# Mutational analysis of a minibinder against 5-hydroxyisourate hydrolase

Target, 5-hydroxyisourate hydrolase: MSRISTHVLDTAKGKPAAGVPVRLERQDSSGKWSAVSSARTDQDGRCGQLTPDGAALAAGVYRLTFDTANYFTACGVESLYPAIEILFRVRSGETHFHIPLLLSPNGYTTYRGS

Starting binder: GESEERFERLAKAFRKAKEIFEKKEKPSKREENLVKLLDILLEVDPDEVEAFEILVREFIELVENQ

Structure prediction before any mutation:
Amino acid sequence: MSRISTHVLDTAKGKPAAGVPVRLERQDSSGKWSAVSSARTDQDGRCGQLTPDGAALAAGVYRLTFDTANYFTACGVESLYPAIEILFRVRSGETHFHIPLLLSPNGYTTYRGS
Amino acid sequence: GESEERFERLAKAFRKAKEIFEKKEKPSKREENLVKLLDILLEVDPDEVEAFEILVREFIELVENQ
């Protein structure tokens, strides 16, 4: 079962970041981005499934976009990034990508999780 | 497995640093917020081992290098 997921943690407030808009896109051969899905993080800061169930995950370059400025503005906090974009490569046969975001107003960390 | 063993070692390190934190008269806001998030990860999201490690290492540095 193929899956792309994320988990956003607000390290400045010490809690999950709920309600963060997240978009997933895949790059075509011409270099243009096509929408795959969009969601908002839930109360636990998660988007558990950003790809359709049952479909094989197509190889290619993907981009996750987190609208963190929207999140921080709603909290009354100034922040540095208008959005955070994370590019990652999916190879043939790979089925699971968990890409968390540790988020503060002026910094972030991302990695491929378990 | 290996991931579970790594998490248990990090949890033990967190508990030691938390004892030092709990004795501080004026902990920083960053320390307070890290403890909240680390407690959540320890109790609810133990599979987020990488997040736990990153945050535990920062917490230990703040608490022990005053």

All structures and effects on binding described here were computed, and none was measured experimentally.

## The binder's loop and helix 2

The D47A mutant was predicted to bind more weakly than the starting binder, which remained the parent sequence. D47, in the loop between helices 2 and 3, had only grazed target S114. With alanine, the two backbones formed a hydrogen bond, and binder I40 and A51 gained packing against target P16 and Y111, respectively. These added contacts did not explain the decline.

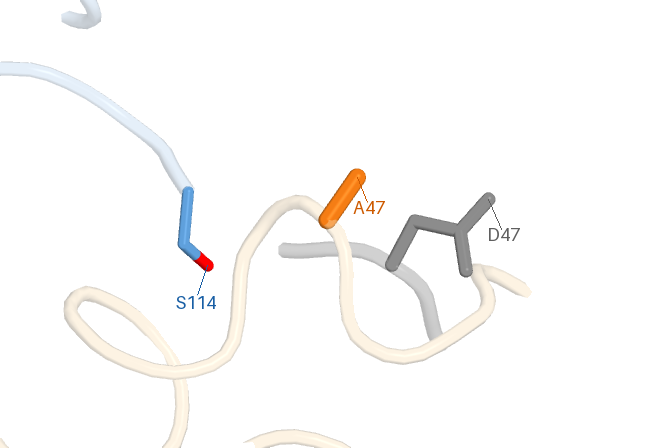
D47A beside target S114, with the old side chain in gray, the new one in orange and target residues in blue. The close-ups each come from a single predicted structure, whose polar contacts are dashed; a bond that most other predictions lack is treated as absent in the text.

By the model's reckoning, the R30L mutant was a weaker binder than the parent sequence. R30, in helix 2, had rested against target T11 and hydrogen-bonded to both its backbone and its side chain. Leucine, shorter and without side-chain donors, hardly reached T11, so the lost hydrogen bonds probably mattered.

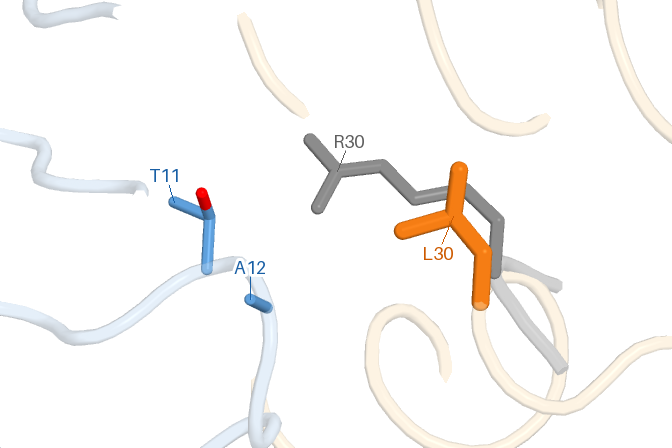
R30L with target T11 and A12.

L37A was expected to weaken binding greatly. L37, in helix 2, had lain against target L9, T11, G14 and K15, whereas the mutant could not be placed reliably on the target. A methyl group was presumably too small to cover this patch.

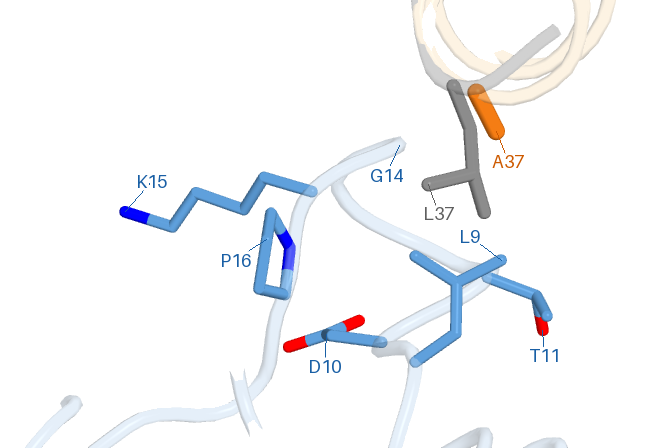
L37A with target L9, T11, G14 and K15.

All told, the L37S mutant bound far more weakly in the prediction, and no dependable model of its complex emerged. Serine is small and polar, and its hydroxyl apparently could not replace the leucine's nonpolar packing around target L9.

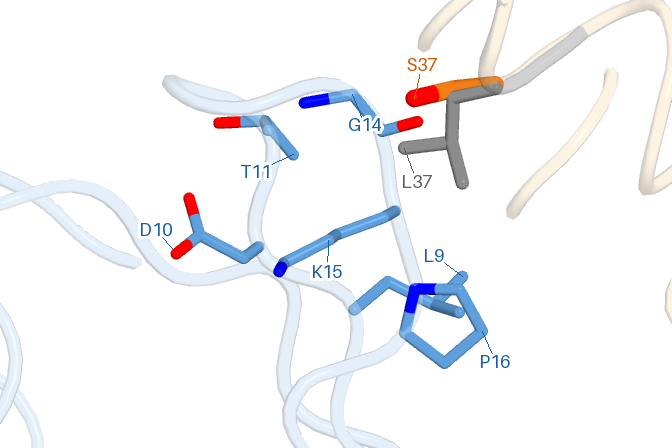
L37S laid onto the parent's pose, with target L9, T11, G14 and K15.

Upon L41D, the complex was predicted to form much less readily. L41, one helical turn beyond binder L37, had also packed against target L9. The mutant's binding mode was uncertain, but a carboxylate would probably be costly to strip of water beside that hydrophobic side chain.

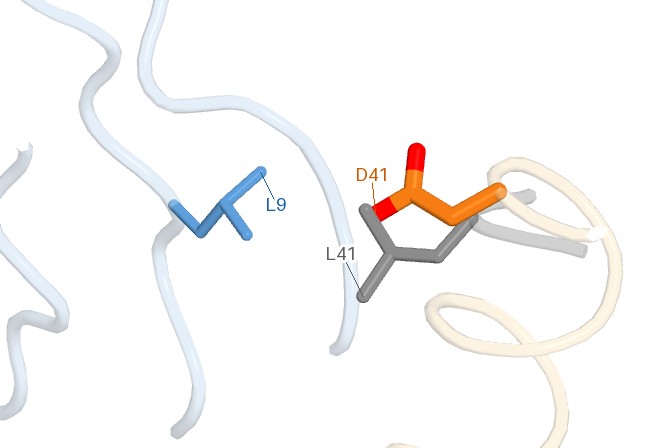
L41D with target L9.

The E48Q mutant was expected to show far weaker binding than the parent sequence. From the loop, E48 had packed against target H7, hydrogen-bonded to H7 and H98, and formed a salt bridge with R46. Glutamine has nearly the same shape, yet it gave no trustworthy arrangement of the complex, suggesting a need for the carboxylate's charge or its paired acceptor oxygens.

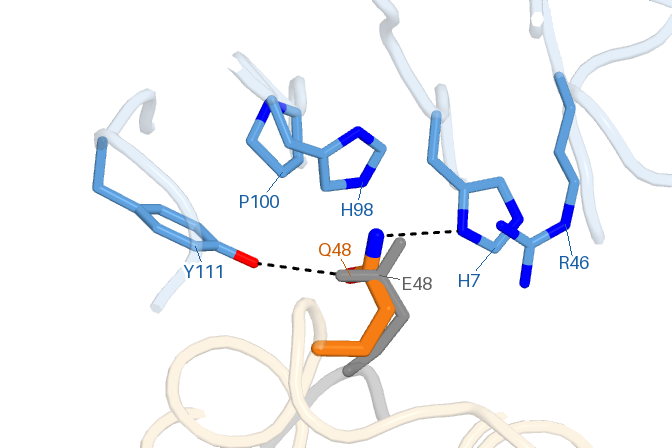
E48Q with target H7, R46 and H98.

## The contact faces of helices 2 and 3

As modelled, the I40W mutant was a stronger binder, and it became the parent sequence. I40, in helix 2, had only skimmed target G14, K15 and P16. Tryptophan packed against target H7, P16 and D44, while binder D45 gained a hydrogen bond to H7. The broad indole ring probably covered surface that isoleucine could not reach.

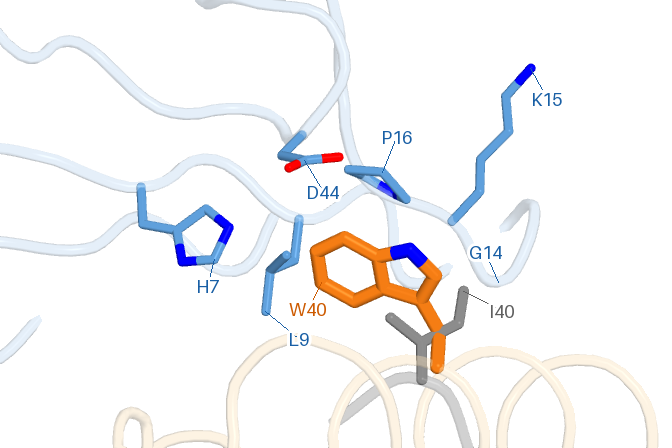
I40W with target H7, L9, P16 and D44.

The prediction for L37M was that it weakened binding relative to the new parent. Methionine kept the contacts with target L9, G14 and K15 but lost T11, and binder L41 no longer packed against L9. Hydrophobicity alone therefore seemed insufficient, with branched leucine fitting better than a flexible, unbranched chain.

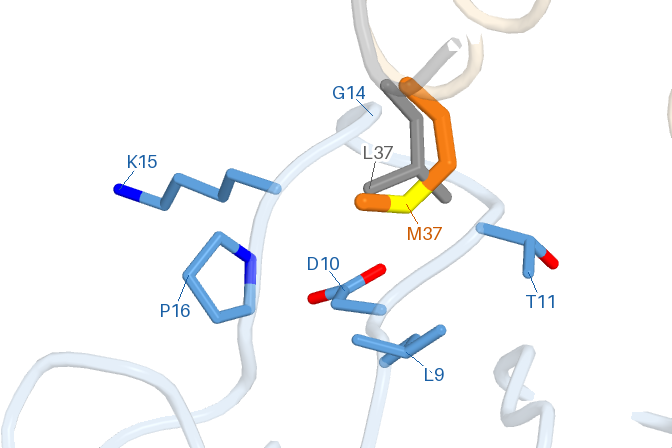
L37M with target L9, T11, G14 and K15.

Overall, the L55T mutant was computed to bind more weakly. L55, in helix 3, had made only marginal contact with target T11 and L102, and threonine retained just the touch on L102. Packing was also lost between binder L41 and target L9, and between binder E50 and target G113. The leucine may thus have helped to position other interface residues.

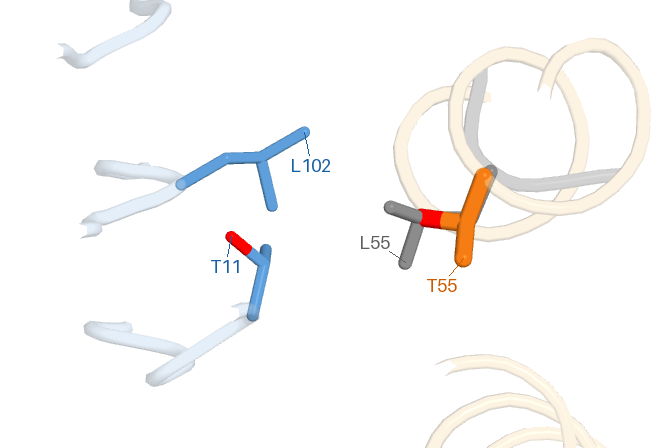
L55T with target T11 and L102.

With L37G, the modelled complex formed far less readily, and the binder's position could not be established. Glycine removed the side chain that had covered target L9, T11, G14 and K15, and it may also have loosened helix 2. The result matched those for the other small residues tried here.

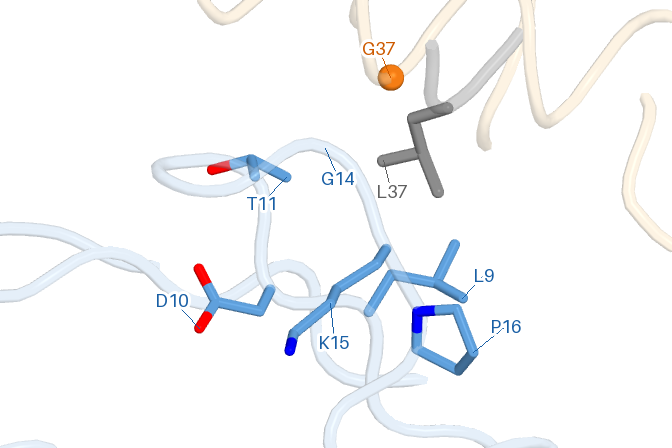
L37G with target L9, T11, G14 and K15.

The E50H mutant was predicted to show weaker binding than the parent sequence. E50, in helix 3, had lain against target Y111 and G113 and hydrogen-bonded to S114. Histidine preserved only the Y111 contact, suggesting that glutamate's reach and acceptor oxygens better suited the target's C-terminal end.

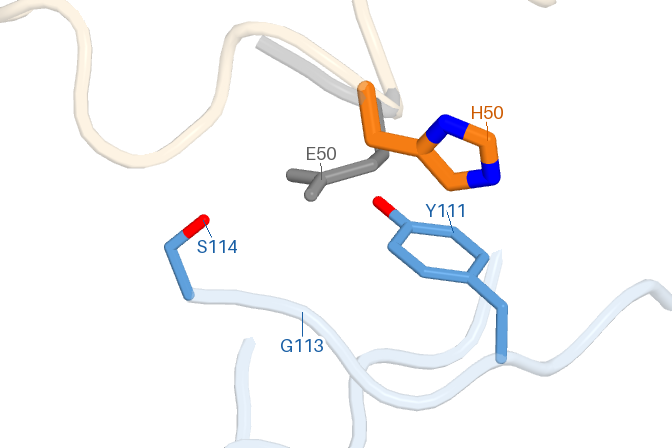
E50H with target Y111, G113 and S114.

By the model's estimate, the V44R mutant was about as good a binder as the parent sequence, and the mutation was not kept. V44, at the end of helix 2, had scarcely met target D44 and R46. Arginine formed a salt bridge with D44 and, through its backbone, a hydrogen bond to R46. The cost of desolvating and ordering a long, charged side chain may have offset these gains.

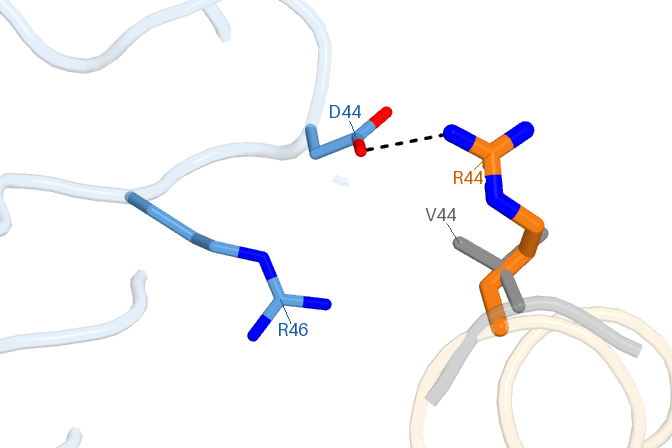
Binder mutation V44R with target D44 and R46.

## The loop and the surrounding helices

E48L was expected to weaken binding severely. In the parent sequence, E48 had packed against target H7 and hydrogen-bonded to H98, whereas the leucine mutant had no well-defined placement. Together with E48Q, this suggested that neither a nonpolar side chain nor a neutral amide could stand in for the carboxylate.

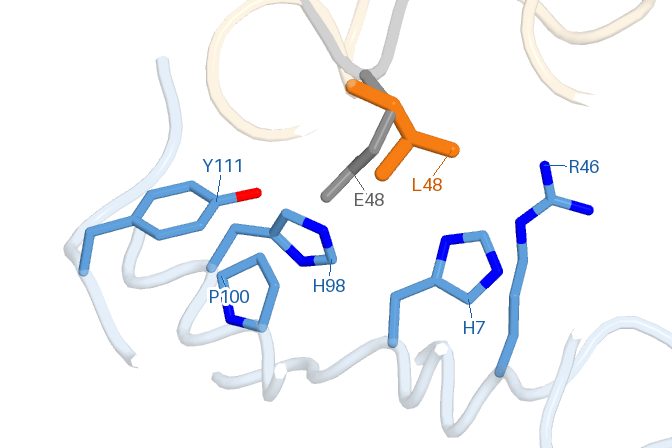
E48L with target H7, R46 and H98.

On balance, the N33A mutant was predicted to bind more strongly, and the mutation joined I40W in the parent sequence. N33, in helix 2, had hydrogen-bonded to the backbone of target A12 and packed against A12 and K13. Alanine only brushed the target from T11 to G14, so the contacts did not account for the gain. Its greater helix propensity, or a lower cost of desolvation, may have contributed.

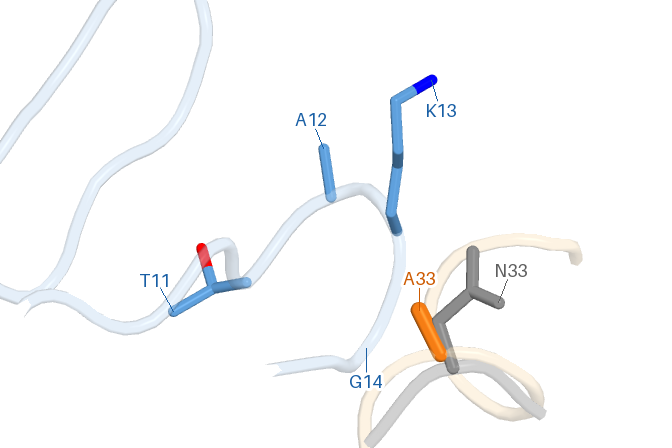
N33A with target T11, A12, K13 and G14.

Upon A51F, the complex was computed to form far less readily. A51, in helix 3, had hydrogen-bonded through its backbone to target Y111. Phenylalanine kept that bond and added packing against target H7, L9, P100, L101, L102 and Y111, while binder W40 gained contact with L9. However, binder E50 lost its hold on target G113 and S114, and binder L55 lost the packing it now made against target T11 in the parent. The ring may have wedged helix 3 out of position.

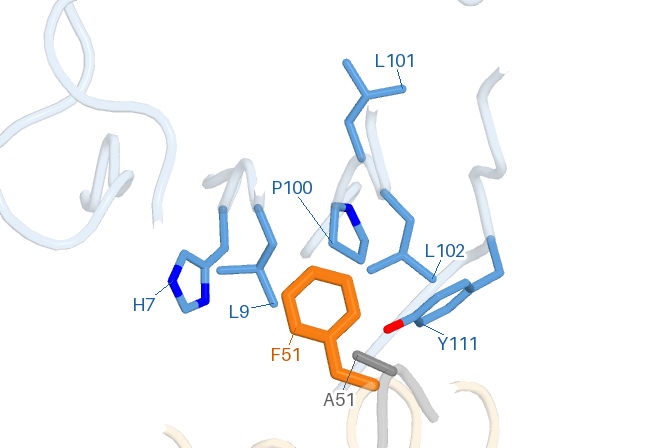
A51F with target H7, L9, P100, L101, L102 and Y111.

The A51I mutant was expected to show much weaker binding than the parent sequence. Isoleucine retained the backbone hydrogen bond and packed against target L9, P100, L102 and Y111, but binder L55 again lost target T11. Both larger residues thus added contacts yet fared badly, which suggested that helix 3 needed a small side chain here to sit properly.

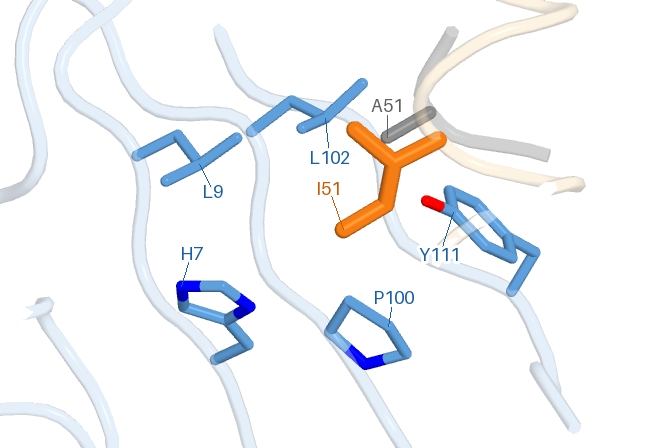
A51I with target L9, P100, L102 and Y111.

In the model's assessment, the D45A mutant was a stronger binder, and it became the parent sequence. Loop residue D45 had formed a salt bridge with target R46, whereas alanine made only glancing contact with target H7 and R46. The contacts left the improvement unexplained, although the salt bridge may not have repaid the cost of desolvating the aspartate.

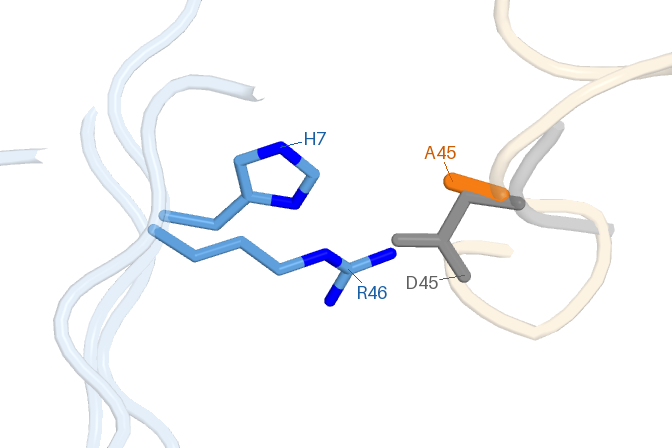
D45A with target H7 and R46.

S3R was predicted to leave binding essentially unchanged and was not carried forward. S3, in helix 1, had made no persistent contact with the target, while arginine reached target S114 with a hydrogen bond. A bond from a flexible side chain to the end of the target's chain probably contributed little.

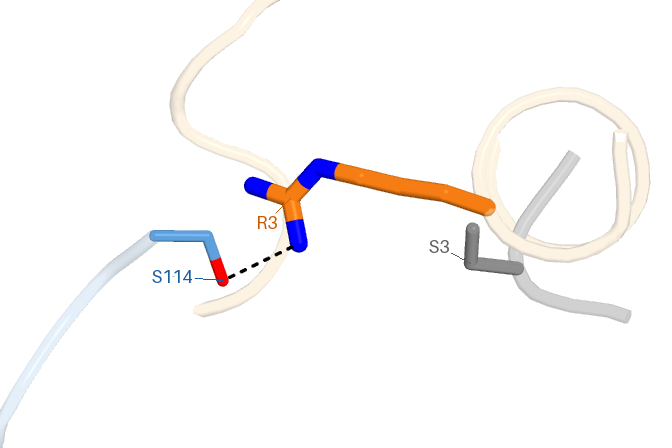
S3R with target S114.

## The whole interface

The best design carried N33A, I40W and D45A. It was predicted to bind far more strongly than the starting binder, and its interface was modelled with confidence.

Final binder: GESEERFERLAKAFRKAKEIFEKKEKPSKREEALVKLLDWLLEVAPDEVEAFEILVREFIELVENQ

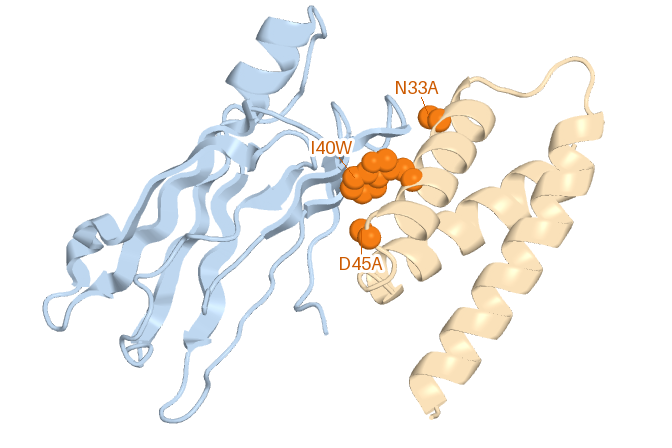
The final complex, with the target in pale blue, the binder in pale orange and the side chains that differ from the start as orange spheres.

The predictions favored a hydrophobic face on helix 2, centered on target L9. Binder position 37 was best served by leucine, with methionine poorer and alanine, serine and glycine far poorer. Leucine was strongly preferred to aspartate at position 41, and tryptophan at position 40 extended the packing across target H7, L9, P16 and D44.

Around this face, the predictions favored particular polar side chains on the binder: arginine at position 30 for target T11, glutamate at 50 for target Y111, G113 and S114, and above all glutamate at 48 for target H7 and H98. Helix 3 did best with a small alanine at position 51, whose backbone bonded to target Y111, and with leucine at 55, against target T11. Binder K36 also packed against target G14, and binder I54 against target L102 and Y111, although neither position was varied.

The changes to avoid, according to the predictions, were shrinking binder L37, placing an acid at position 41, removing the carboxylate at 48 and adding bulk at 51. Extra contacts alone were a poor guide to predicted binding. New arginine contacts from positions 3 and 44 brought no clear benefit, and alanine was favored at 33 and 45 even though it gave up a hydrogen bond or a salt bridge.